Design review of a minibinder against ribosome-binding factor A

The binder covers a helical surface of bacterial ribosome-binding factor A, where a hydrophobic patch of phenylalanine, leucine and methionine is bordered by arginines. All structures and outcomes here are computed predictions, not experimental measurements.

Target sequence: MPRRIERLNEQLKRELAIHIRGGLRDPRIQGVAVTAVRTTPDLNLARVLVRLEGTDAEKRQTLDGLDRAAPFLRRMLGRELRIRRVPELDFREDVSQQRADRIDELLSEVRPEGGWSEEEPDDDGLES

Starting binder sequence: SDEAKYLRLQQLAVGLVASVETLEDAREARRELRAAIRELGMEENRQVQNLLEFFEETIDEFERALQ

Structure prediction before any mutation:
Amino acid sequence: MPRRIERLNEQLKRELAIHIRGGLRDPRIQGVAVTAVRTTPDLNLARVLVRLEGTDAEKRQTLDGLDRAAPFLRRMLGRELRIRRVPELDFREDVSQQRADRIDELLSEVRPEGGWSEEEPDDDGLES
Amino acid sequence: SDEAKYLRLQQLAVGLVASVETLEDAREARRELRAAIRELGMEENRQVQNLLEFFEETIDEFERALQ
């Protein structure tokens, strides 16, 4: 039932984002955004990807707090979505933006203002 | 609106649960949520009553684990 799981993922993402986004207004849970939810086919586990801000230590502290809140969030979701069983929530950092930013930074360092094409044509043309 | 107040209380409750690490944190969390409910005039709202029940059960579990 892939469409049922995809619908569940979308519902979980929306509801979790709403409840957790309050952390942006509450200094105890700052800079948390839910970017994706992926639920296992047996509906036992939902991996919740979150974008985090801060140092590595601050990010771990935030993830620990989300793990503490997971049972509370599951109970709220069960009531709100009227589903028989809410998957266990497994919060993980979404590092996809950090990887994209790192790639962009790398390309800037390797492609100076002179650019690749300027060097290649110069060498290829045997001129200067 | 009651919907906006309820959402704000849900978000506060999530943040409070996430921050409980000690018995003192647990006492403060209960006090803060109840104070916010009172401040917003939501003591008799059915959804808020359910929220408080879930919240206090979660805090009870933390307190038992810390003892």

The 67-residue binder meets this surface with its first and third helices. Its Ala13, Val14, Val17, Leu51, Phe54, Phe55 and Thr58 surround target Phe72, while its Glu21 and Glu57 form salt bridges with target Arg68 and Arg75, respectively. Every swap is in the binder, and each mutant is built from and compared with the running best, initially the starting design.

Mutant 1. The swap is serine 19 to glycine in helix 1, where the serine only grazes target Arg28 and Arg68. Predicted affinity is about the same, so the serine stays. Gly19 makes a backbone hydrogen bond to target Arg28, apparently with little net benefit.

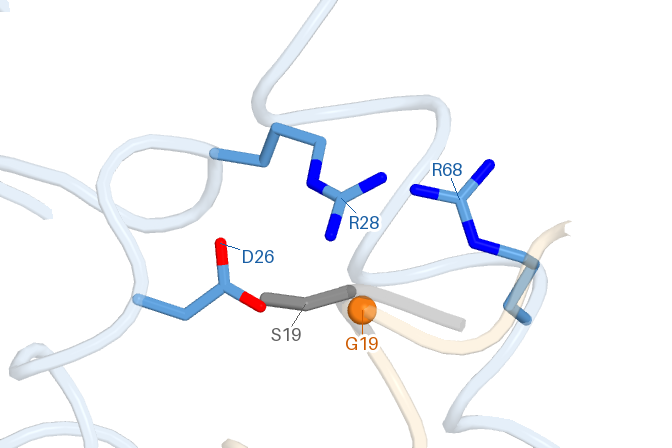
Serine 19 to glycine, with the old side chain in gray, the new residue in orange, and target Asp26, Arg28 and Arg68 in blue. Dashes in these pictures mark polar contacts in a single prediction; the text counts only contacts that most of the models share.

Mutant 2. Leucine 7 to lysine in helix 1 comes with glutamate 32 to methionine in helix 2. Leu7 rests against target Ile18, while Glu32 has no lasting target contact. The pair is predicted to weaken binding and is dropped. No reliable bound arrangement emerges. A charge beside the hydrophobic isoleucine may be responsible, but the two effects are not separated.

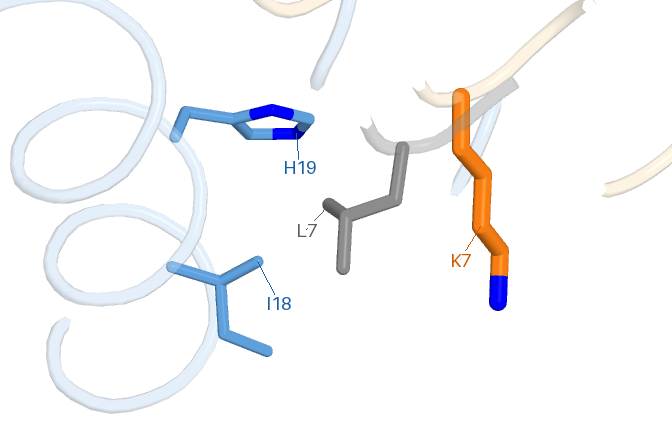
Leucine 7 to lysine, beside target Ile18 and His19.

Mutant 3. Asparagine 50 to serine shortens a helix 3 residue that lightly brushes target Arg79. The swap is computed to be roughly neutral and is not kept. Ser50 makes the same marginal contact, suggesting that either polar side chain serves here.

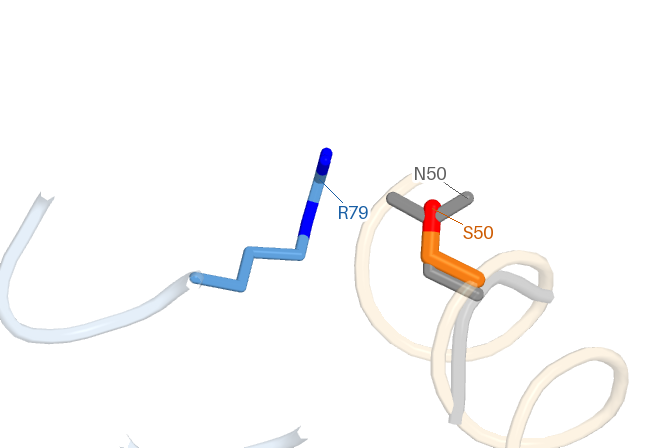
Asparagine 50 to serine, near target Arg79.

Mutant 4. Threonine 58 to isoleucine alters a helix 3 residue lying against target Phe72. This is predicted to destabilize the complex, and the threonine stays. Ile58 only skims target Pro71 and Phe72, so the larger, more hydrophobic side chain seems to fit less well.

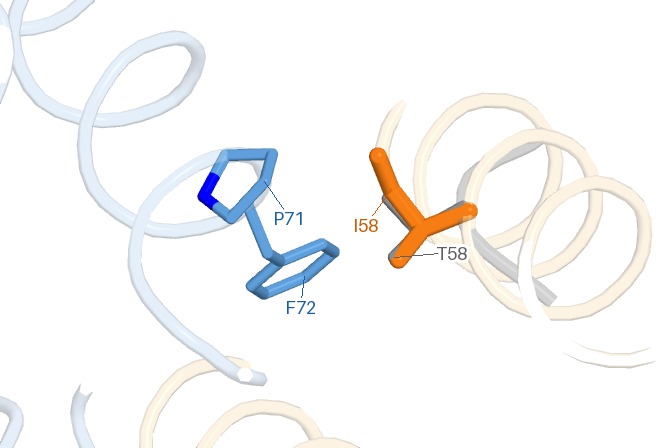
Threonine 58 to isoleucine, with target Pro71 and Phe72.

Mutant 5. Tyrosine 6 to phenylalanine removes a hydroxyl from a helix 1 residue that just reaches target Glu80. Predicted affinity is higher, and this becomes the running best. Phe6 has no consistent contact with the target, so the contacts do not explain the gain.

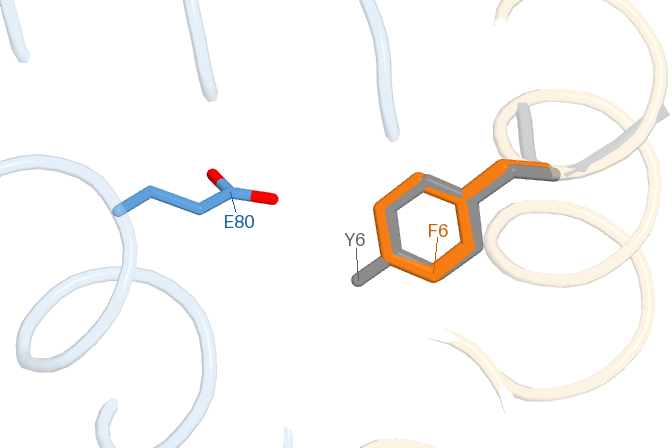
Tyrosine 6 to phenylalanine, with target Glu80.

Mutant 6. Helix 3 takes two swaps, glutamate 57 to isoleucine and aspartate 60 to serine. Glu57 forms a salt bridge with target Arg75, whereas Asp60 has no regular partner on the target. Together they are predicted to stabilize the complex, and both join Phe6 in the running best. Ile57 lies against target Arg75, Ser60 stays off the interface, and binder Phe54 gains contact with target Met76. Nonpolar packing along the arginine may make up for the lost salt bridge, though neither swap can be credited alone.

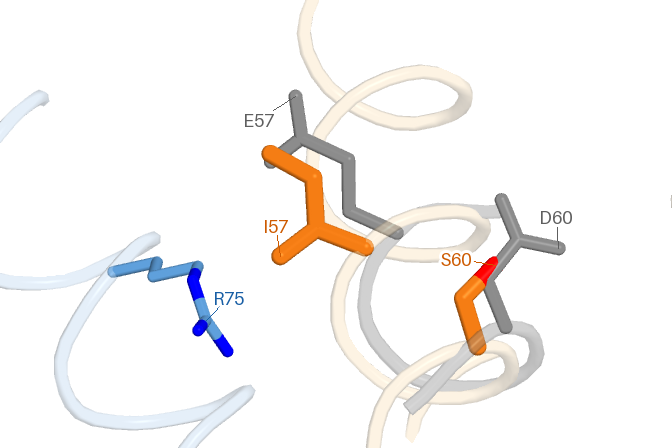
Glutamate 57 to isoleucine and aspartate 60 to serine, with target Arg75.

Mutant 7. Glutamate 21 to aspartate is paired with phenylalanine 54 to proline. Glu21, in the loop after helix 1, leans on target Arg68 and forms a salt bridge with it; Phe54 spans target Phe72, Arg75, Met76 and Arg79. The combination is computed to be highly unfavorable and is discarded. The binder cannot be placed with confidence. Proline removes a broad aromatic contact and probably distorts helix 3, and the shorter aspartate may add to the loss.

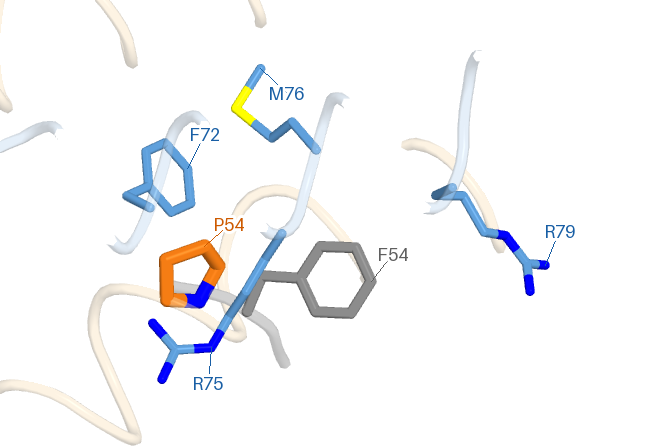
Phenylalanine 54 to proline, overlaid on the earlier design's pose, with target Phe72, Arg75, Met76 and Arg79.

Mutant 8. Alanine 13 to valine and valine 14 to methionine enlarge neighbors in helix 1. Both original residues touch target Phe72, and Val14 also meets target Leu73 and Met76. Predicted affinity is far lower, so neither is retained. No dependable docking is found, perhaps because one or both side chains overfill the space against the hydrophobic patch.

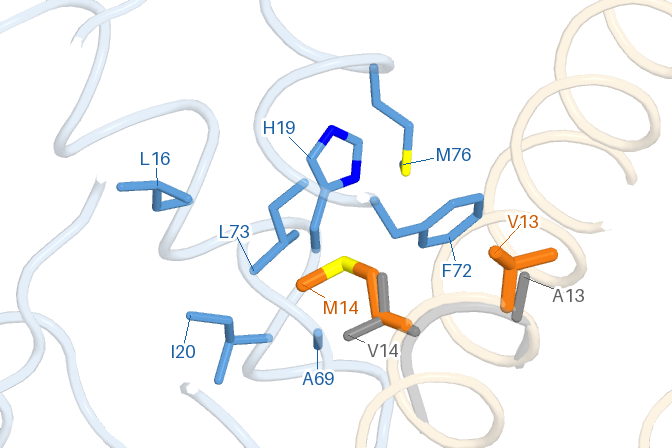
Alanine 13 to valine and valine 14 to methionine, overlaid on the earlier pose, with target residues including Phe72, Leu73 and Met76.

Mutant 9. Glutamate 32 to arginine reverses a charge on helix 2, at a position with no persistent target contact. Predicted binding is essentially unchanged, and the running best stands. Arg32 also stays off the interface, and binder Gln11 loses its contact with target Gly22 at no evident cost.

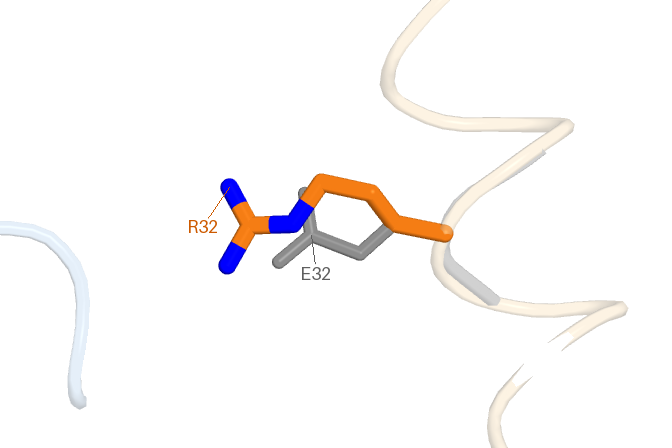
Glutamate 32 to arginine, with no target residue close enough to draw.

Mutant 10. Phenylalanine 55 to leucine replaces a helix 3 ring that sits against target Phe72. The swap is predicted to diminish binding and is set aside. Leu55 scarcely reaches that target ring, suggesting that hydrophobicity is not enough without the size or shape of phenylalanine.

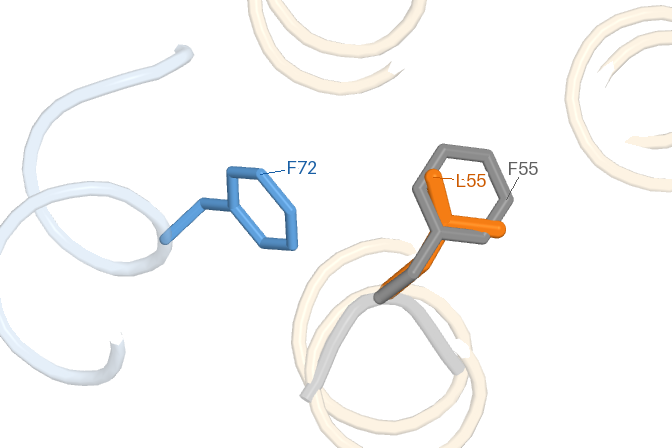
Phenylalanine 55 to leucine, beside target Phe72.

Mutant 11. Alanine 13 to tyrosine accompanies glutamate 21 to tryptophan. Ala13 contacts target Phe72, and Glu21 pairs with target Arg68. These swaps are predicted to weaken binding greatly, and neither carries forward. The bound position becomes uncertain. Crowding at binder position 13, loss of the salt bridge, or both could account for this.

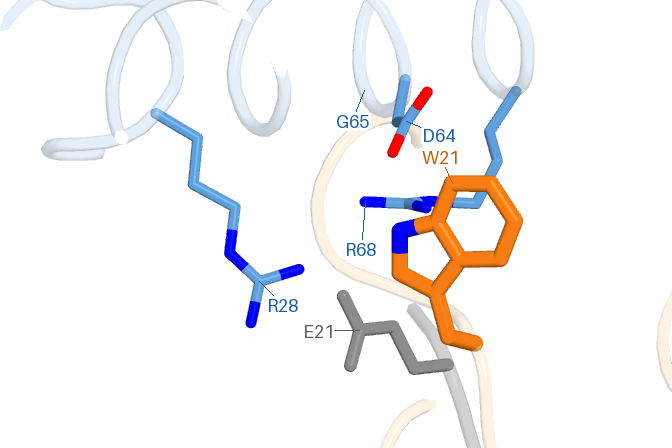
Glutamate 21 to tryptophan, overlaid on the earlier pose, with target Arg28, Asp64, Gly65 and Arg68.

Mutant 12. Valine 17 to histidine changes a helix 1 residue nestled against target Ala69 and Phe72. It is predicted to destabilize the complex severely, so the valine remains. His17 keeps both contacts and hydrogen bonds to the backbone of target Arg68. Meanwhile, binder Thr58 gains contact with target Pro71 but loses a hydrogen bond to target Arg75. Burying a larger, polar ring probably costs more than its new bond returns.

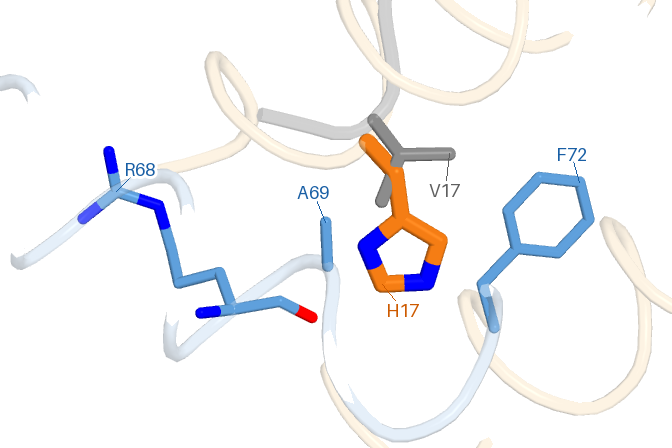
Valine 17 to histidine, with target Arg68, Ala69 and Phe72.

Mutant 13. The swap is alanine 18 to lysine, near the end of helix 1. Ala18 sits against target Gly65 and makes a backbone hydrogen bond to target Arg68. Predicted affinity is much lower, and the swap is rejected. No trustworthy complex is obtained. Glycine lets helices approach closely, which likely leaves no room for a long, charged side chain.

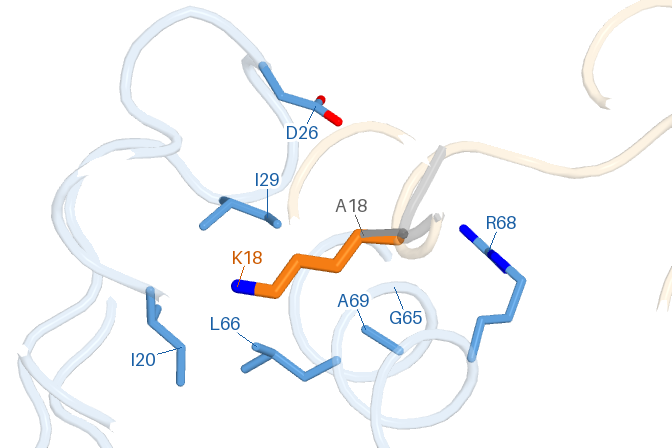
Alanine 18 to lysine, overlaid on the earlier pose, with target residues including Ile29, Gly65 and Arg68.

Mutant 14. Valine 20 to isoleucine enlarges a loop residue whose backbone hydrogen bonds to target Arg68. The computed effect is negligible, and the valine is kept. Ile20 preserves the bond, as might be expected of a backbone interaction, although binder Glu21 no longer rests against that arginine.

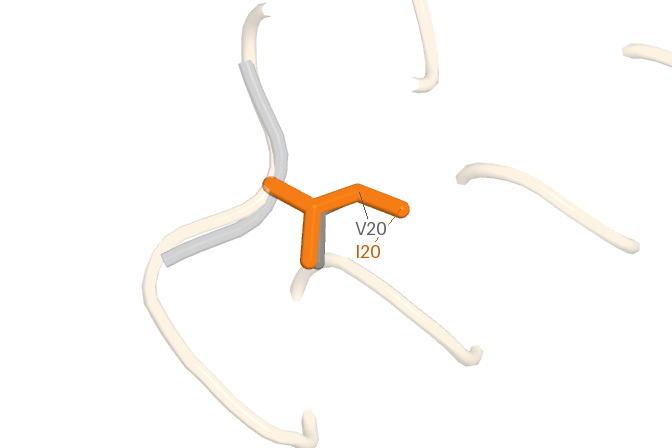
Valine 20 to isoleucine, with no target residue near enough to show.

Mutant 15. Phenylalanine 62 to histidine changes a helix 3 residue that touches target Arg68 in the starting design but has no stable target contact in the running best. The swap is predicted to strengthen binding and enters the running best. His62 lies against target Arg68 and hydrogen bonds to its backbone. A ring that can both pack and donate a hydrogen bond appears to suit this edge of the site.

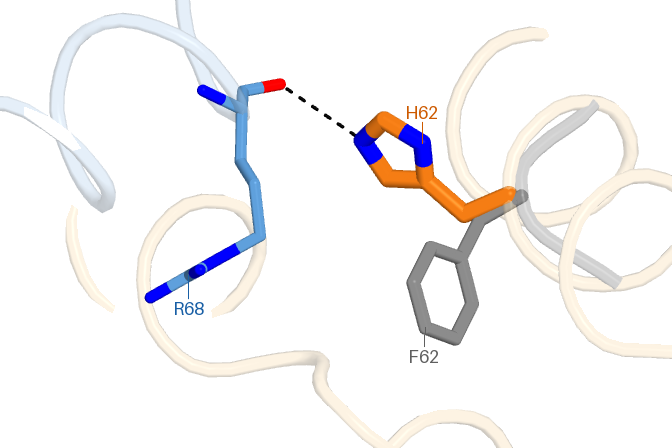
Phenylalanine 62 to histidine, beside target Arg68.

Mutant 16. Glutamine 11 to lysine is combined with glutamate 21 to serine. Gln11, in helix 1, hydrogen bonds to the backbone of target Ile18 and touches target His19 and Gly22; Glu21 holds the salt bridge to target Arg68. The result is computed to be unfavorable, leaving the running best in place. Lys11 retains only the contact with target Gly22, and Ser21 hardly reaches the arginine. A new hydrogen bond from binder Gln10 to target His19 apparently fails to offset these losses.

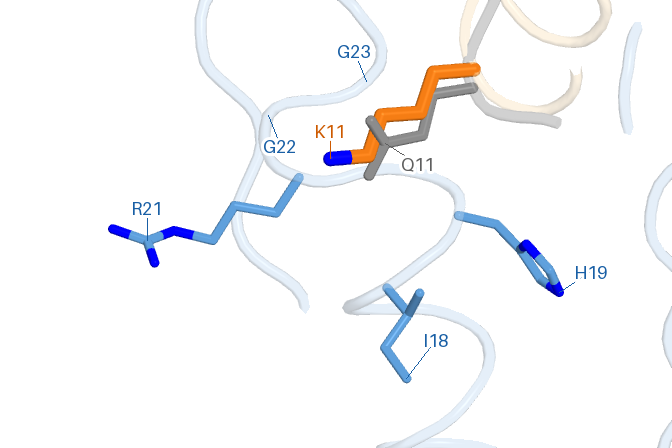
Glutamine 11 to lysine, with target residues including Ile18, His19 and Gly22.

The best design overall is mutant 15, whose predicted affinity is far higher than that of the start and whose interface is modelled with confidence. It carries tyrosine 6 to phenylalanine, glutamate 57 to isoleucine, aspartate 60 to serine and phenylalanine 62 to histidine.

Final binder sequence: SDEAKFLRLQQLAVGLVASVETLEDAREARRELRAAIRELGMEENRQVQNLLEFFEITISEHERALQ

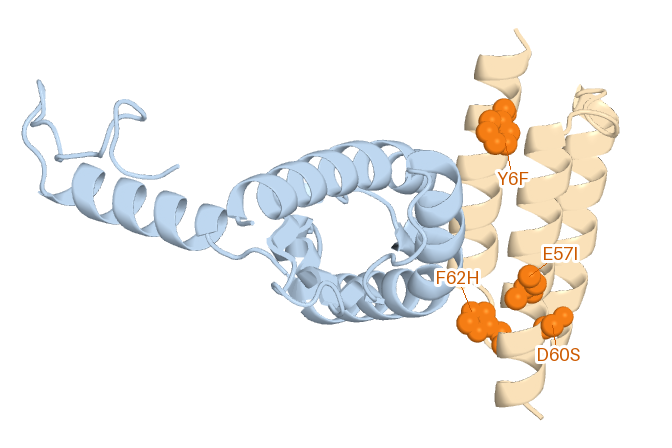
The final complex, with the target in pale blue, the binder in pale orange and the side chains that differ from the start as orange spheres.

The predictions favor a close hydrophobic fit around target Phe72 and Met76. Binder helix 1 supplies compact side chains at Ala13, Val14 and Val17, with Ala18 against target Gly65, while helix 3 supplies Leu51, Thr58 and the rings of Phe54 and Phe55. Single swaps support the choices at binder positions 17, 18, 55 and 58; the evidence for 11, 13, 14, 21 and 54 comes only from pairs.

At the rim, the favored design meets target Arg68 with binder Glu21 and His62, and target Arg75 with binder Ile57, Thr58 and Glu61, combining packing with hydrogen bonds and salt bridges. Binder Leu7, Gln10 and Gln11 cover the area around target Ile18 and His19. The predictions argue against bulky or charged side chains on the tightly packed face of helix 1, proline within helix 3, and giving up the central aromatic rings or the glutamate that reaches target Arg68.